The starting design was an antibody Fv of 222 residues, set against the strands and a helix of a DUF4258 domain-containing protein from the Microgenomates group. All structures and binding outcomes here were computed, not measured.

Target: MIIFSDHALEQNKKRKIPKKRIIETVRNPEEILDSFKGRKLTRKQFGNKILEVVTTAEGLNTIIITQYYLGGDYESKIRQKN

Starting design: VH: QVQLVQSGAEVKKPGASVKVSCKASGYDSDDLSISWVRQAPGQGLEWMGVIIVGGDADYAQKLQGRVTMTTDTSTSTAYMELRSLRSDDTAVYYCARFIFVANDVWGQGTTVTVSS VL: DIQMTQSPSSLSASVGDRVTITCRASEDISNILSWYQQKPGKAPKLLIYAANKLQTGVPSRFSGSGSGTDFTLTISSLQPEDFATYYCQQMSEWMTFGQGTKLEIK

The two are predicted to dock like this:
Amino acid sequence: MIIFSDHALEQNKKRKIPKKRIIETVRNPEEILDSFKGRKLTRKQFGNKILEVVTTAEGLNTIIITQYYLGGDYESKIRQKN
Amino acid sequence: QVQLVQSGAEVKKPGASVKVSCKASGYDSDDLSISWVRQAPGQGLEWMGVIIVGGDADYAQKLQGRVTMTTDTSTSTAYMELRSLRSDDTAVYYCARFIFVANDVWGQGTTVTVSS
Amino acid sequence: DIQMTQSPSSLSASVGDRVTITCRASEDISNILSWYQQKPGKAPKLLIYAANKLQTGVPSRFSGSGSGTDFTLTISSLQPEDFATYYCQQMSEWMTFGQGTKLEIK
């Protein structure tokens, strides 16, 4: 089950990222990065922007900590890794 | 352009406390996650702790009980307070934006000198 | 705590040399490792994250490799501006730095 943290909901009042895109990124990511204490960053492209969603696990639940679009800088980083 | 600007140099006596500020600009600072790292003269980098979105903090074991890290999202500012200062706390103190995979943007550093 | 051991502690090299710096973790950290460059009197600068991903604006002569416990930073053709101290950092549990590698002009 995917659950939005209070912080994720509060920030999305300003950011207004469609919840469908956030959930799709978590369920069908194009890139996954591991982070400290079992956190994950999931990424998916929508148009010319990459959505990044930071999650943690709580039992069988996936908790969304925060979400934001990456600028062209992250697109350049992805292409530059080779 | 993301920037972190730290408060100015401090001179302290042993037993005092110091509170260093780190003001973020140029990005959405409501996700203010900040690592604090120090460097004693001629020495390597020493991680002190991290404060992440939602207000949770993790401190290096060596500093547990002496350090407090906080954020004020209304001012986009992180704070690190180190108490019961000793001469071996003399160092440059850095804040860095923590993006969950790295510390990608660093403050200019704050020199804290602890001497009798 | 996870300890990070860098090798060598210092290194002398000439412009144009291929340079390799290693970092070893005391336990498996997957790929949750970053590399930083620091010049005297300056804050550290991020070079590599997630073991092998190049940070934006970092020259392509820098590369990273490794997973688990053994990691490598490589500079394919050393430039004058690359003389600095290099640090690895694990962020799997806590965020421990290696002791640093000072790279000097020969």

Binder residues carry H: or L: for the heavy or light chain and are numbered sequentially along each; unprefixed residues are the target's. H:I52, H:F98, H:F100 and L:M95 surrounded F36, while the aspartates of CDR-H1 faced K14 and R15 on the helix. The light chain lay along the stretch from E31 to K37. Each candidate was made from the best design so far, called the parent, and compared with it.

Candidate 1 combined H:D31→V and L:L54→M. The aspartate had a salt bridge with R15 and hydrogen bonds to H7 and T66; the leucine only grazed Q80. The predicted interface was worse than the parent's. Valine rested against R15 and Y68, and methionine stayed peripheral, so losing the aspartate's polar bonds was the likelier cause.

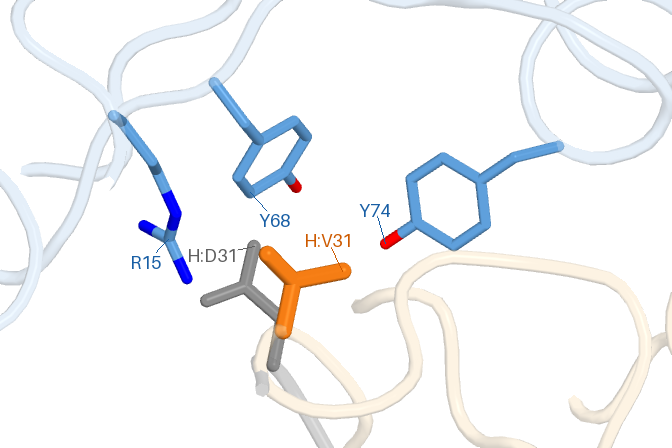
H:D31→V near R15, Y68 and Y74, with the old binder overlaid on the new pose, the old side chain gray, the new one orange and target residues blue. Dashes in these pictures mark polar contacts in a single prediction; the discussion ignores those that don't recur across predictions.

Candidate 2 carried H:V53→D, H:F100→Y and L:I32→S. The valine had touched H7, the phenylalanine F36, R39, L41 and V54, and the isoleucine D34 and S35. Predicted affinity went down. H:D53 made a backbone hydrogen bond to H7, but tyrosine traded R39 and V54 for Y68, and serine hardly reached the target. Poorer packing may have been responsible.

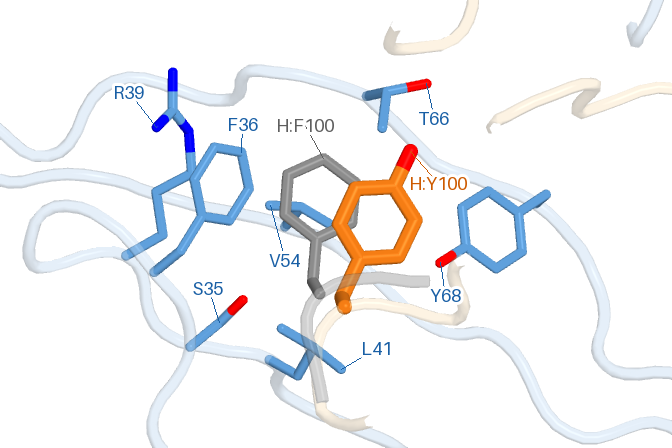
H:F100→Y among F36, R39, L41, V54 and Y68.

Candidate 3 made the single change L:I32→T, where isoleucine lay against D34 and S35. Modelled binding improved, and this became the parent. Threonine kept the D34 contact, although H:D28 lost its salt bridge with R15. A small polar side chain plausibly suited the neighbouring carboxylate, but no new bond explained the gain.

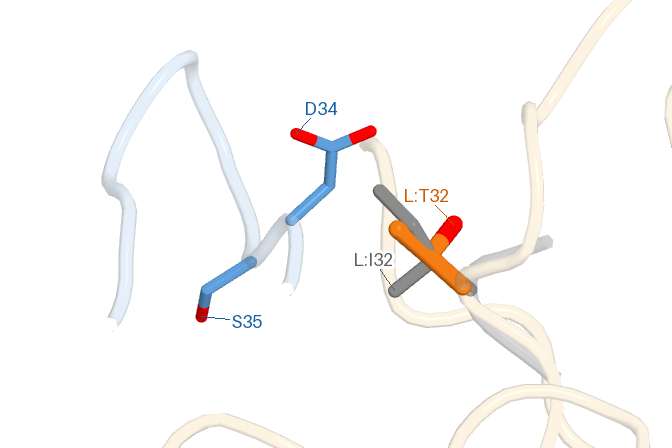
L:I32→T beside D34 and S35.

Candidate 4 brought together H:D30→L, L:S30→Q and L:T32→L. The aspartate had bonded to Q11 and K14, the serine had hydrogen-bonded to D34, and the threonine had leaned on D34. This variant was predicted to bind less tightly than the parent. L:L32 touched D34 and S35, but the polar bonds at the other two positions vanished, which probably mattered.

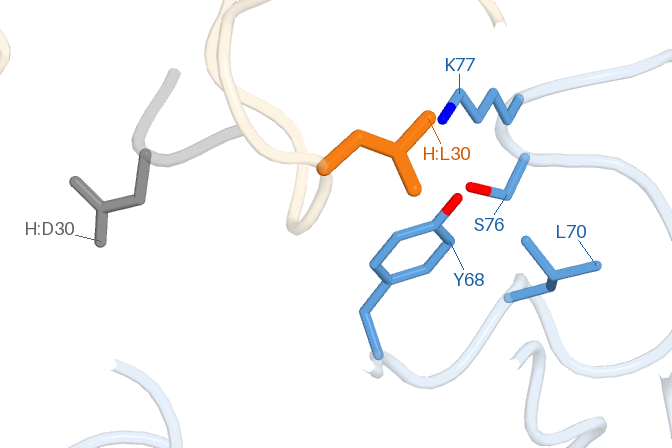
H:D30→L with Y68, L70, S76 and K77, the old binder overlaid on the new pose.

Candidate 5 paired H:F100→W with L:M91→Y. The phenylalanine had sat against L41 and V54 with a backbone hydrogen bond to S35, and the methionine's backbone had bonded to that of F36. The parent was outperformed in the prediction, and both changes were kept. Those contacts survived, while tryptophan added R39 and I65 and tyrosine added S35. The larger aromatics seemingly covered the strands more fully.

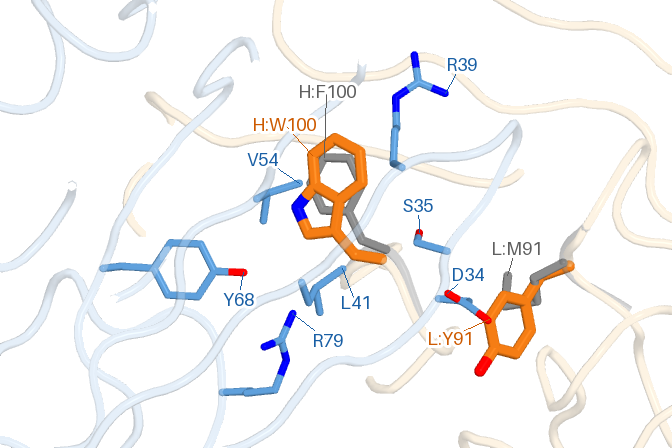
H:F100→W and L:M91→Y with S35, R39, L41 and V54.

Candidate 6 was L:K53→R, at a lysine that paired with E31 and rested on L33. The computed interface was about as good as the parent's, and the change was not kept. Arginine preserved both contacts, apparently doing the same job, though near the like charge of R43.

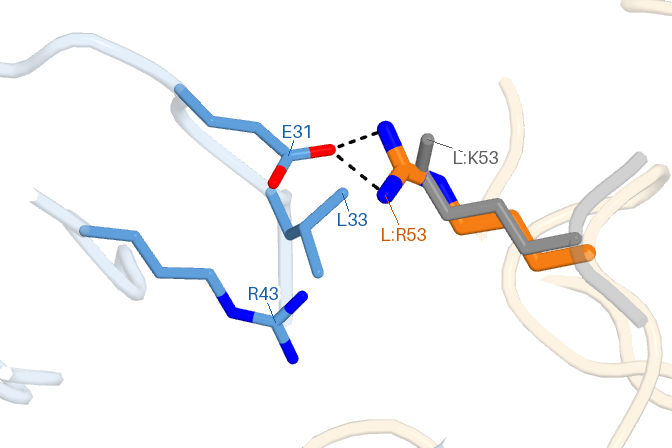
L:K53→R with E31, L33 and R43.

Candidate 7 combined H:S29→Y, H:V53→P and H:G55→E. Only the valine had a steady target contact, with H7. Predicted affinity went up, and all three changes passed into the parent. Glutamate formed a salt bridge with R39, while proline barely reached H7 and tyrosine found no steady partner. The new charge pair was the most visible explanation, though effects on loop shape could not be excluded.

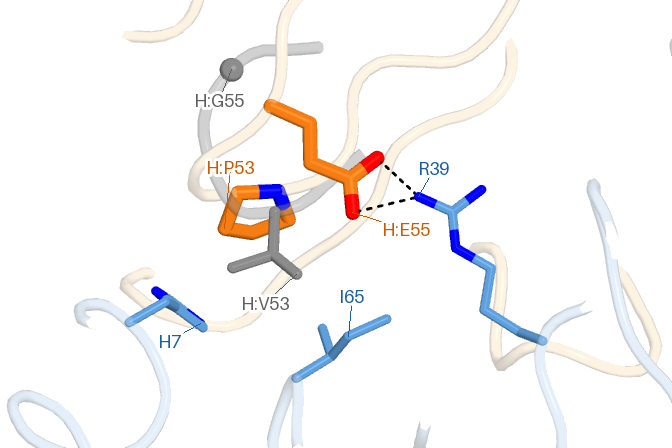
H:V53→P and H:G55→E with H7, R39 and I65.

Candidate 8 carried H:E55→G, H:I99→P and H:W100→F. The glutamate had paired with R39, the isoleucine had brushed L41, and the tryptophan had covered R39, L41, V54 and I65. Modelled binding suffered badly. The salt bridge and the I65 contact both disappeared, while proline still brushed L41. These losses may have added up, perhaps with strain from proline in CDR-H3.

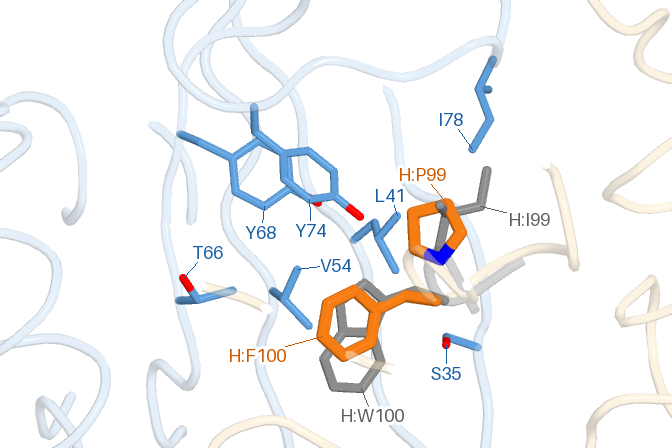
H:W100→F and H:I99→P with S35, L41, V54 and Y68.

Candidate 9 joined L:N52→S, at a position without steady contact, to L:K53→R, at the lysine touching E31 and L33. It was predicted to bind about as tightly as the parent, which stayed. Serine remained unengaged, and arginine, close to R43, lost L33 but kept the E31 salt bridge, which was perhaps enough.

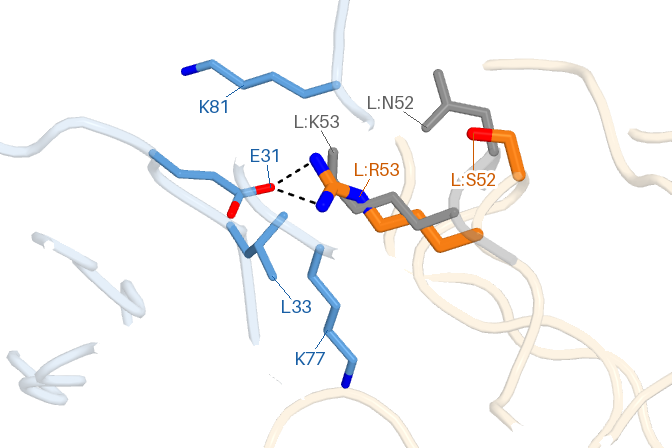
L:K53→R and L:N52→S with E31, L33, K77 and K81.

Candidate 10 paired H:Y27→D with H:W100→F. The tyrosine had lain against R79, and the tryptophan across R39, L41, V54 and I65. The parent was expected to remain the better binder. Aspartate made no steady contact and phenylalanine fell short of I65, so lost aromatic packing at either site could have been responsible.

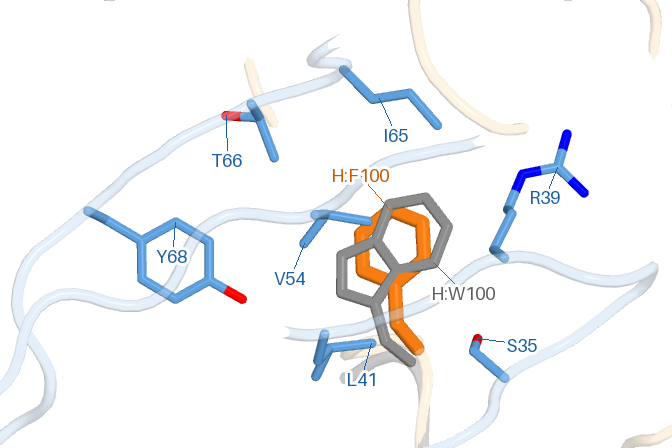
H:W100→F among R39, L41, V54 and I65.

Candidate 11 introduced H:D28→E, L:N31→K and L:W94→V. The aspartate had salt bridges with K14 and R15, while the asparagine skimmed D34 and the tryptophan F36. The predicted interface was on a par with the parent's, and nothing was carried forward. Glutamate and lysine had no steady partners, and valine still skimmed F36. The H:D28 salt bridges therefore appeared dispensable.

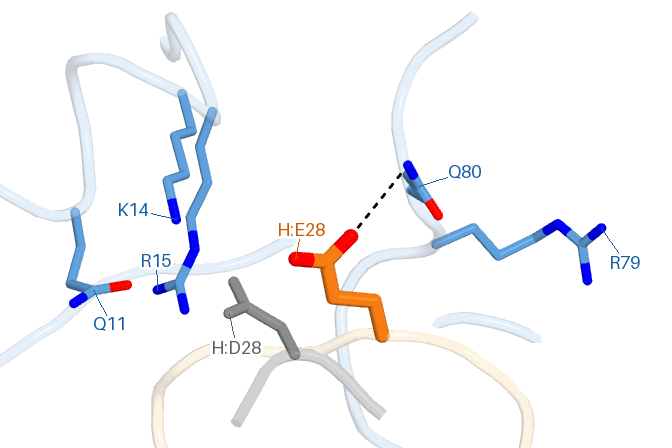
H:D28→E with Q11, K14, R15 and R79.

Candidate 12 applied L:K53→R alone to the current parent, whose lysine still met E31 and L33. Computed affinity held steady, and the lysine stayed. Arginine again paired with E31 near R43 and gave up L33, suggesting that either positive side chain would serve.

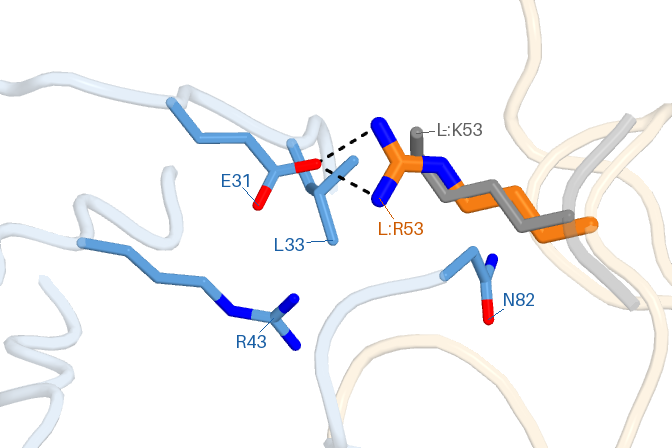
L:K53→R with E31, L33, R43 and N82.

Candidate 13 combined H:V101→T and L:Y91→G. The valine had rested on L33 and the tyrosine on S35. Binding suffered in the model. Threonine only grazed L33 and L41, and glycine kept just the backbone bond to F36. The pose shifted, and H:D28 parted from K14. One or both of the old side chains probably helped to seat the binder.

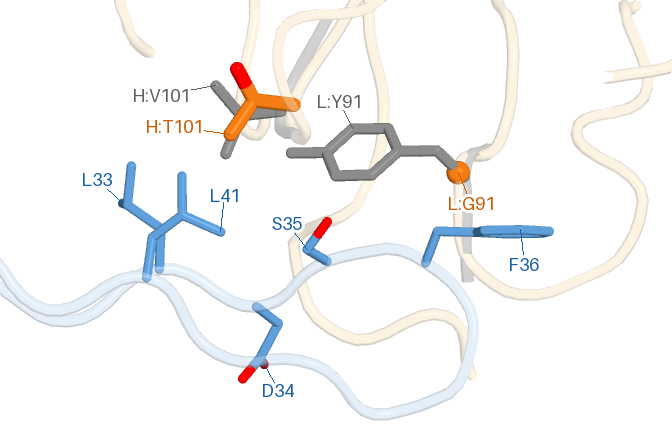
L:Y91→G and H:V101→T with L33, S35, F36 and L41.

Candidate 14 carried H:D28→T, L:N31→S and L:W94→T. The aspartate had paired with K14 and R15; the others had lightly touched D34 and F36, respectively. The variant was expected to bind about as tightly as the parent and was set aside. H:T28 and L:S31 made no steady contact, L:T94 stayed marginal, and L:T32 picked up S35. Again, the salt bridges seemed to count for little.

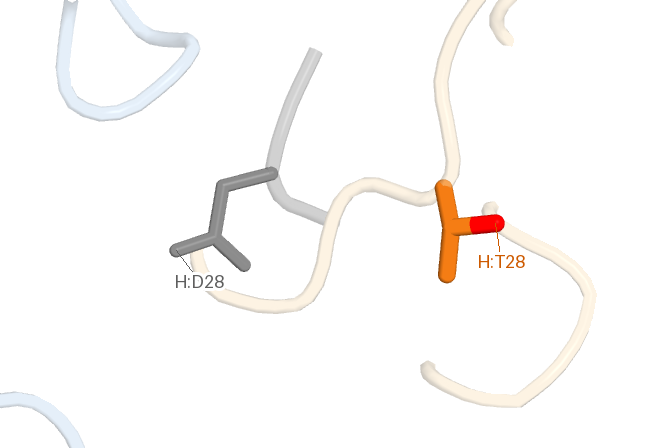
H:D28→T with the old binder overlaid on the new pose and no target residue near enough to draw.

Candidate 15 brought H:Y27→D, H:F98→Y and L:S92→G. The tyrosine had touched R79, the phenylalanine had touched F36, and the serine's backbone had bonded to that of K37. The parent remained the better predicted binder. Aspartate met Y74 instead, bonding to its backbone, H:Y98 added a hydrogen bond to S35, and glycine kept the K37 bond. Losing R79 or loosening CDR-L3 may have outweighed the new bonds.

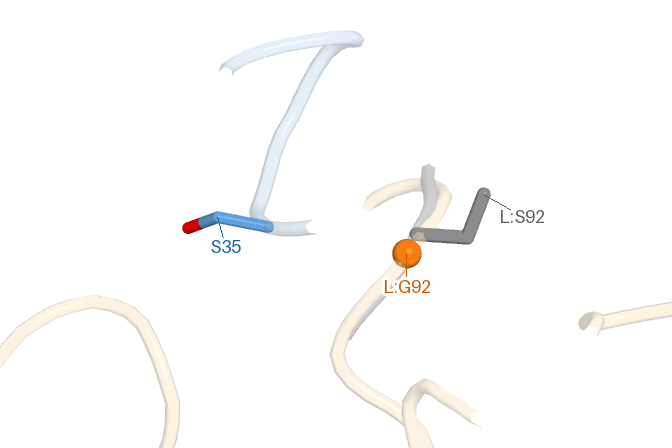
L:S92→G near S35.

Candidate 16 combined H:I52→T, L:N31→Q and L:S92→D. The isoleucine had pressed on F36, the asparagine had grazed D34, and the serine had its backbone bond with K37. The computed interface was poorer than the parent's. Threonine scarcely reached F36, glutamine had no steady contact, and aspartate kept the backbone bond. Thinner hydrophobic cover on F36 was a plausible cause, though the loss of serine could have contributed.

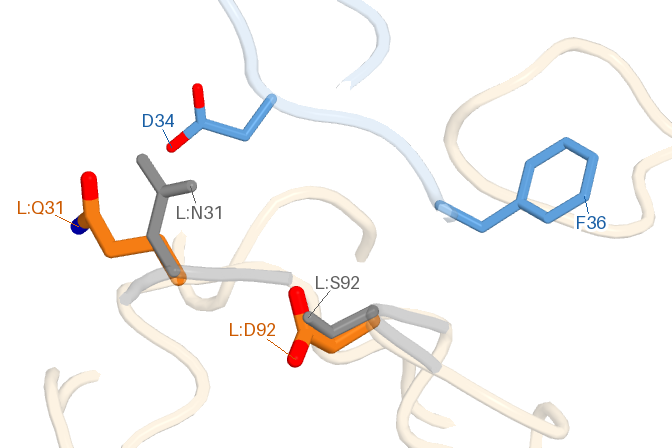
L:S92→D and L:N31→Q with D34 and F36.

Candidate 17 paired H:P53→V with H:W100→Y. The proline had skimmed H7, and the tryptophan had spanned R39, L41, V54 and I65. Predicted affinity fell sharply. Valine regained closer contact with H7, but tyrosine missed I65, and R15 lost its salt bridge with H:D28 and its packing with H:D31. The smaller ring may have combined with an altered CDR-H2, though the contacts did not clearly explain so large a drop.

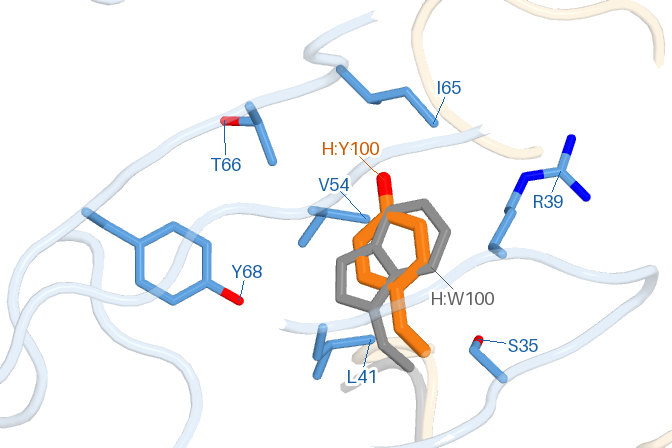
H:W100→Y among R39, L41, V54 and I65.

Candidate 18 was L:N31→S, at the asparagine grazing D34. Modelled binding was essentially unaffected, and the parent stood. Serine made no steady contact, suggesting that the asparagine had contributed little.

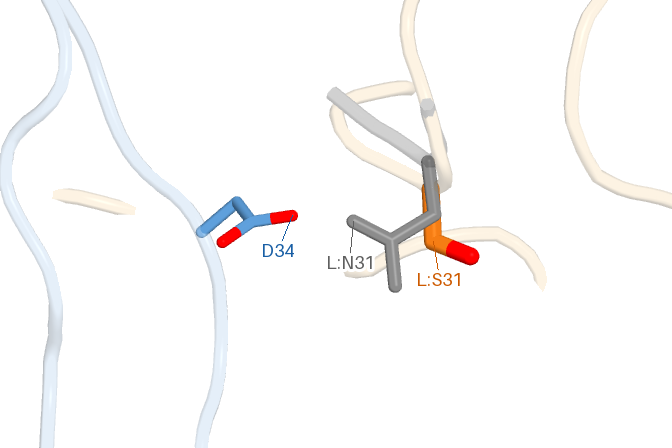
L:N31→S beside D34.

The best design overall was candidate 7, which carried H:S29→Y, H:V53→P, H:G55→E, H:F100→W, L:I32→T and L:M91→Y. It was predicted to bind far better than the start, with a confidently modelled interface.

Final design: VH: QVQLVQSGAEVKKPGASVKVSCKASGYDYDDLSISWVRQAPGQGLEWMGVIIPGEDADYAQKLQGRVTMTTDTSTSTAYMELRSLRSDDTAVYYCARFIWVANDVWGQGTTVTVSS VL: DIQMTQSPSSLSASVGDRVTITCRASEDISNTLSWYQQKPGKAPKLLIYAANKLQTGVPSRFSGSGSGTDFTLTISSLQPEDFATYYCQQYSEWMTFGQGTKLEIK

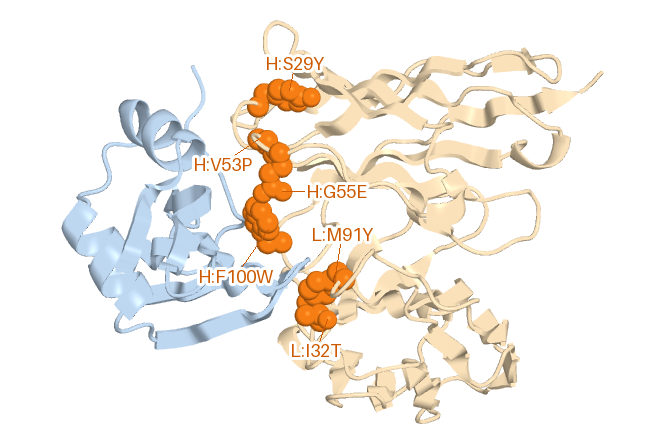
The final complex, with the target pale blue, the binder pale orange and side chains that differ from the start as orange spheres.

The predictions favored broad aromatic and hydrophobic cover of the target's strands: H:W100 reaching across R39, L41, V54 and I65, L:Y91 on S35, H:V101 on L33, and H:I52 and H:F98 around F36. Backbone bonds from L:Y91 and L:S92 held F36 and K37. Around this core they favored acidic side chains facing basic ones, with H:D30 at K14, H:D31 at R15 and H:E55 at R39, along with a small polar threonine at L:32 beside D34. Only that threonine's gain was isolated; the other preferences were inferred from grouped changes.

Lysine and arginine served about equally opposite E31, and H:28, L:31 and L:94 tolerated several replacements. The changes to avoid, judging by the candidates with weaker predicted binding, were smaller rings at H:100, hydrophobic replacements for H:D30 or H:D31, aspartate in place of H:Y27, glycine or aspartate at L:92, and smaller or more polar side chains at H:52, H:101 or L:91.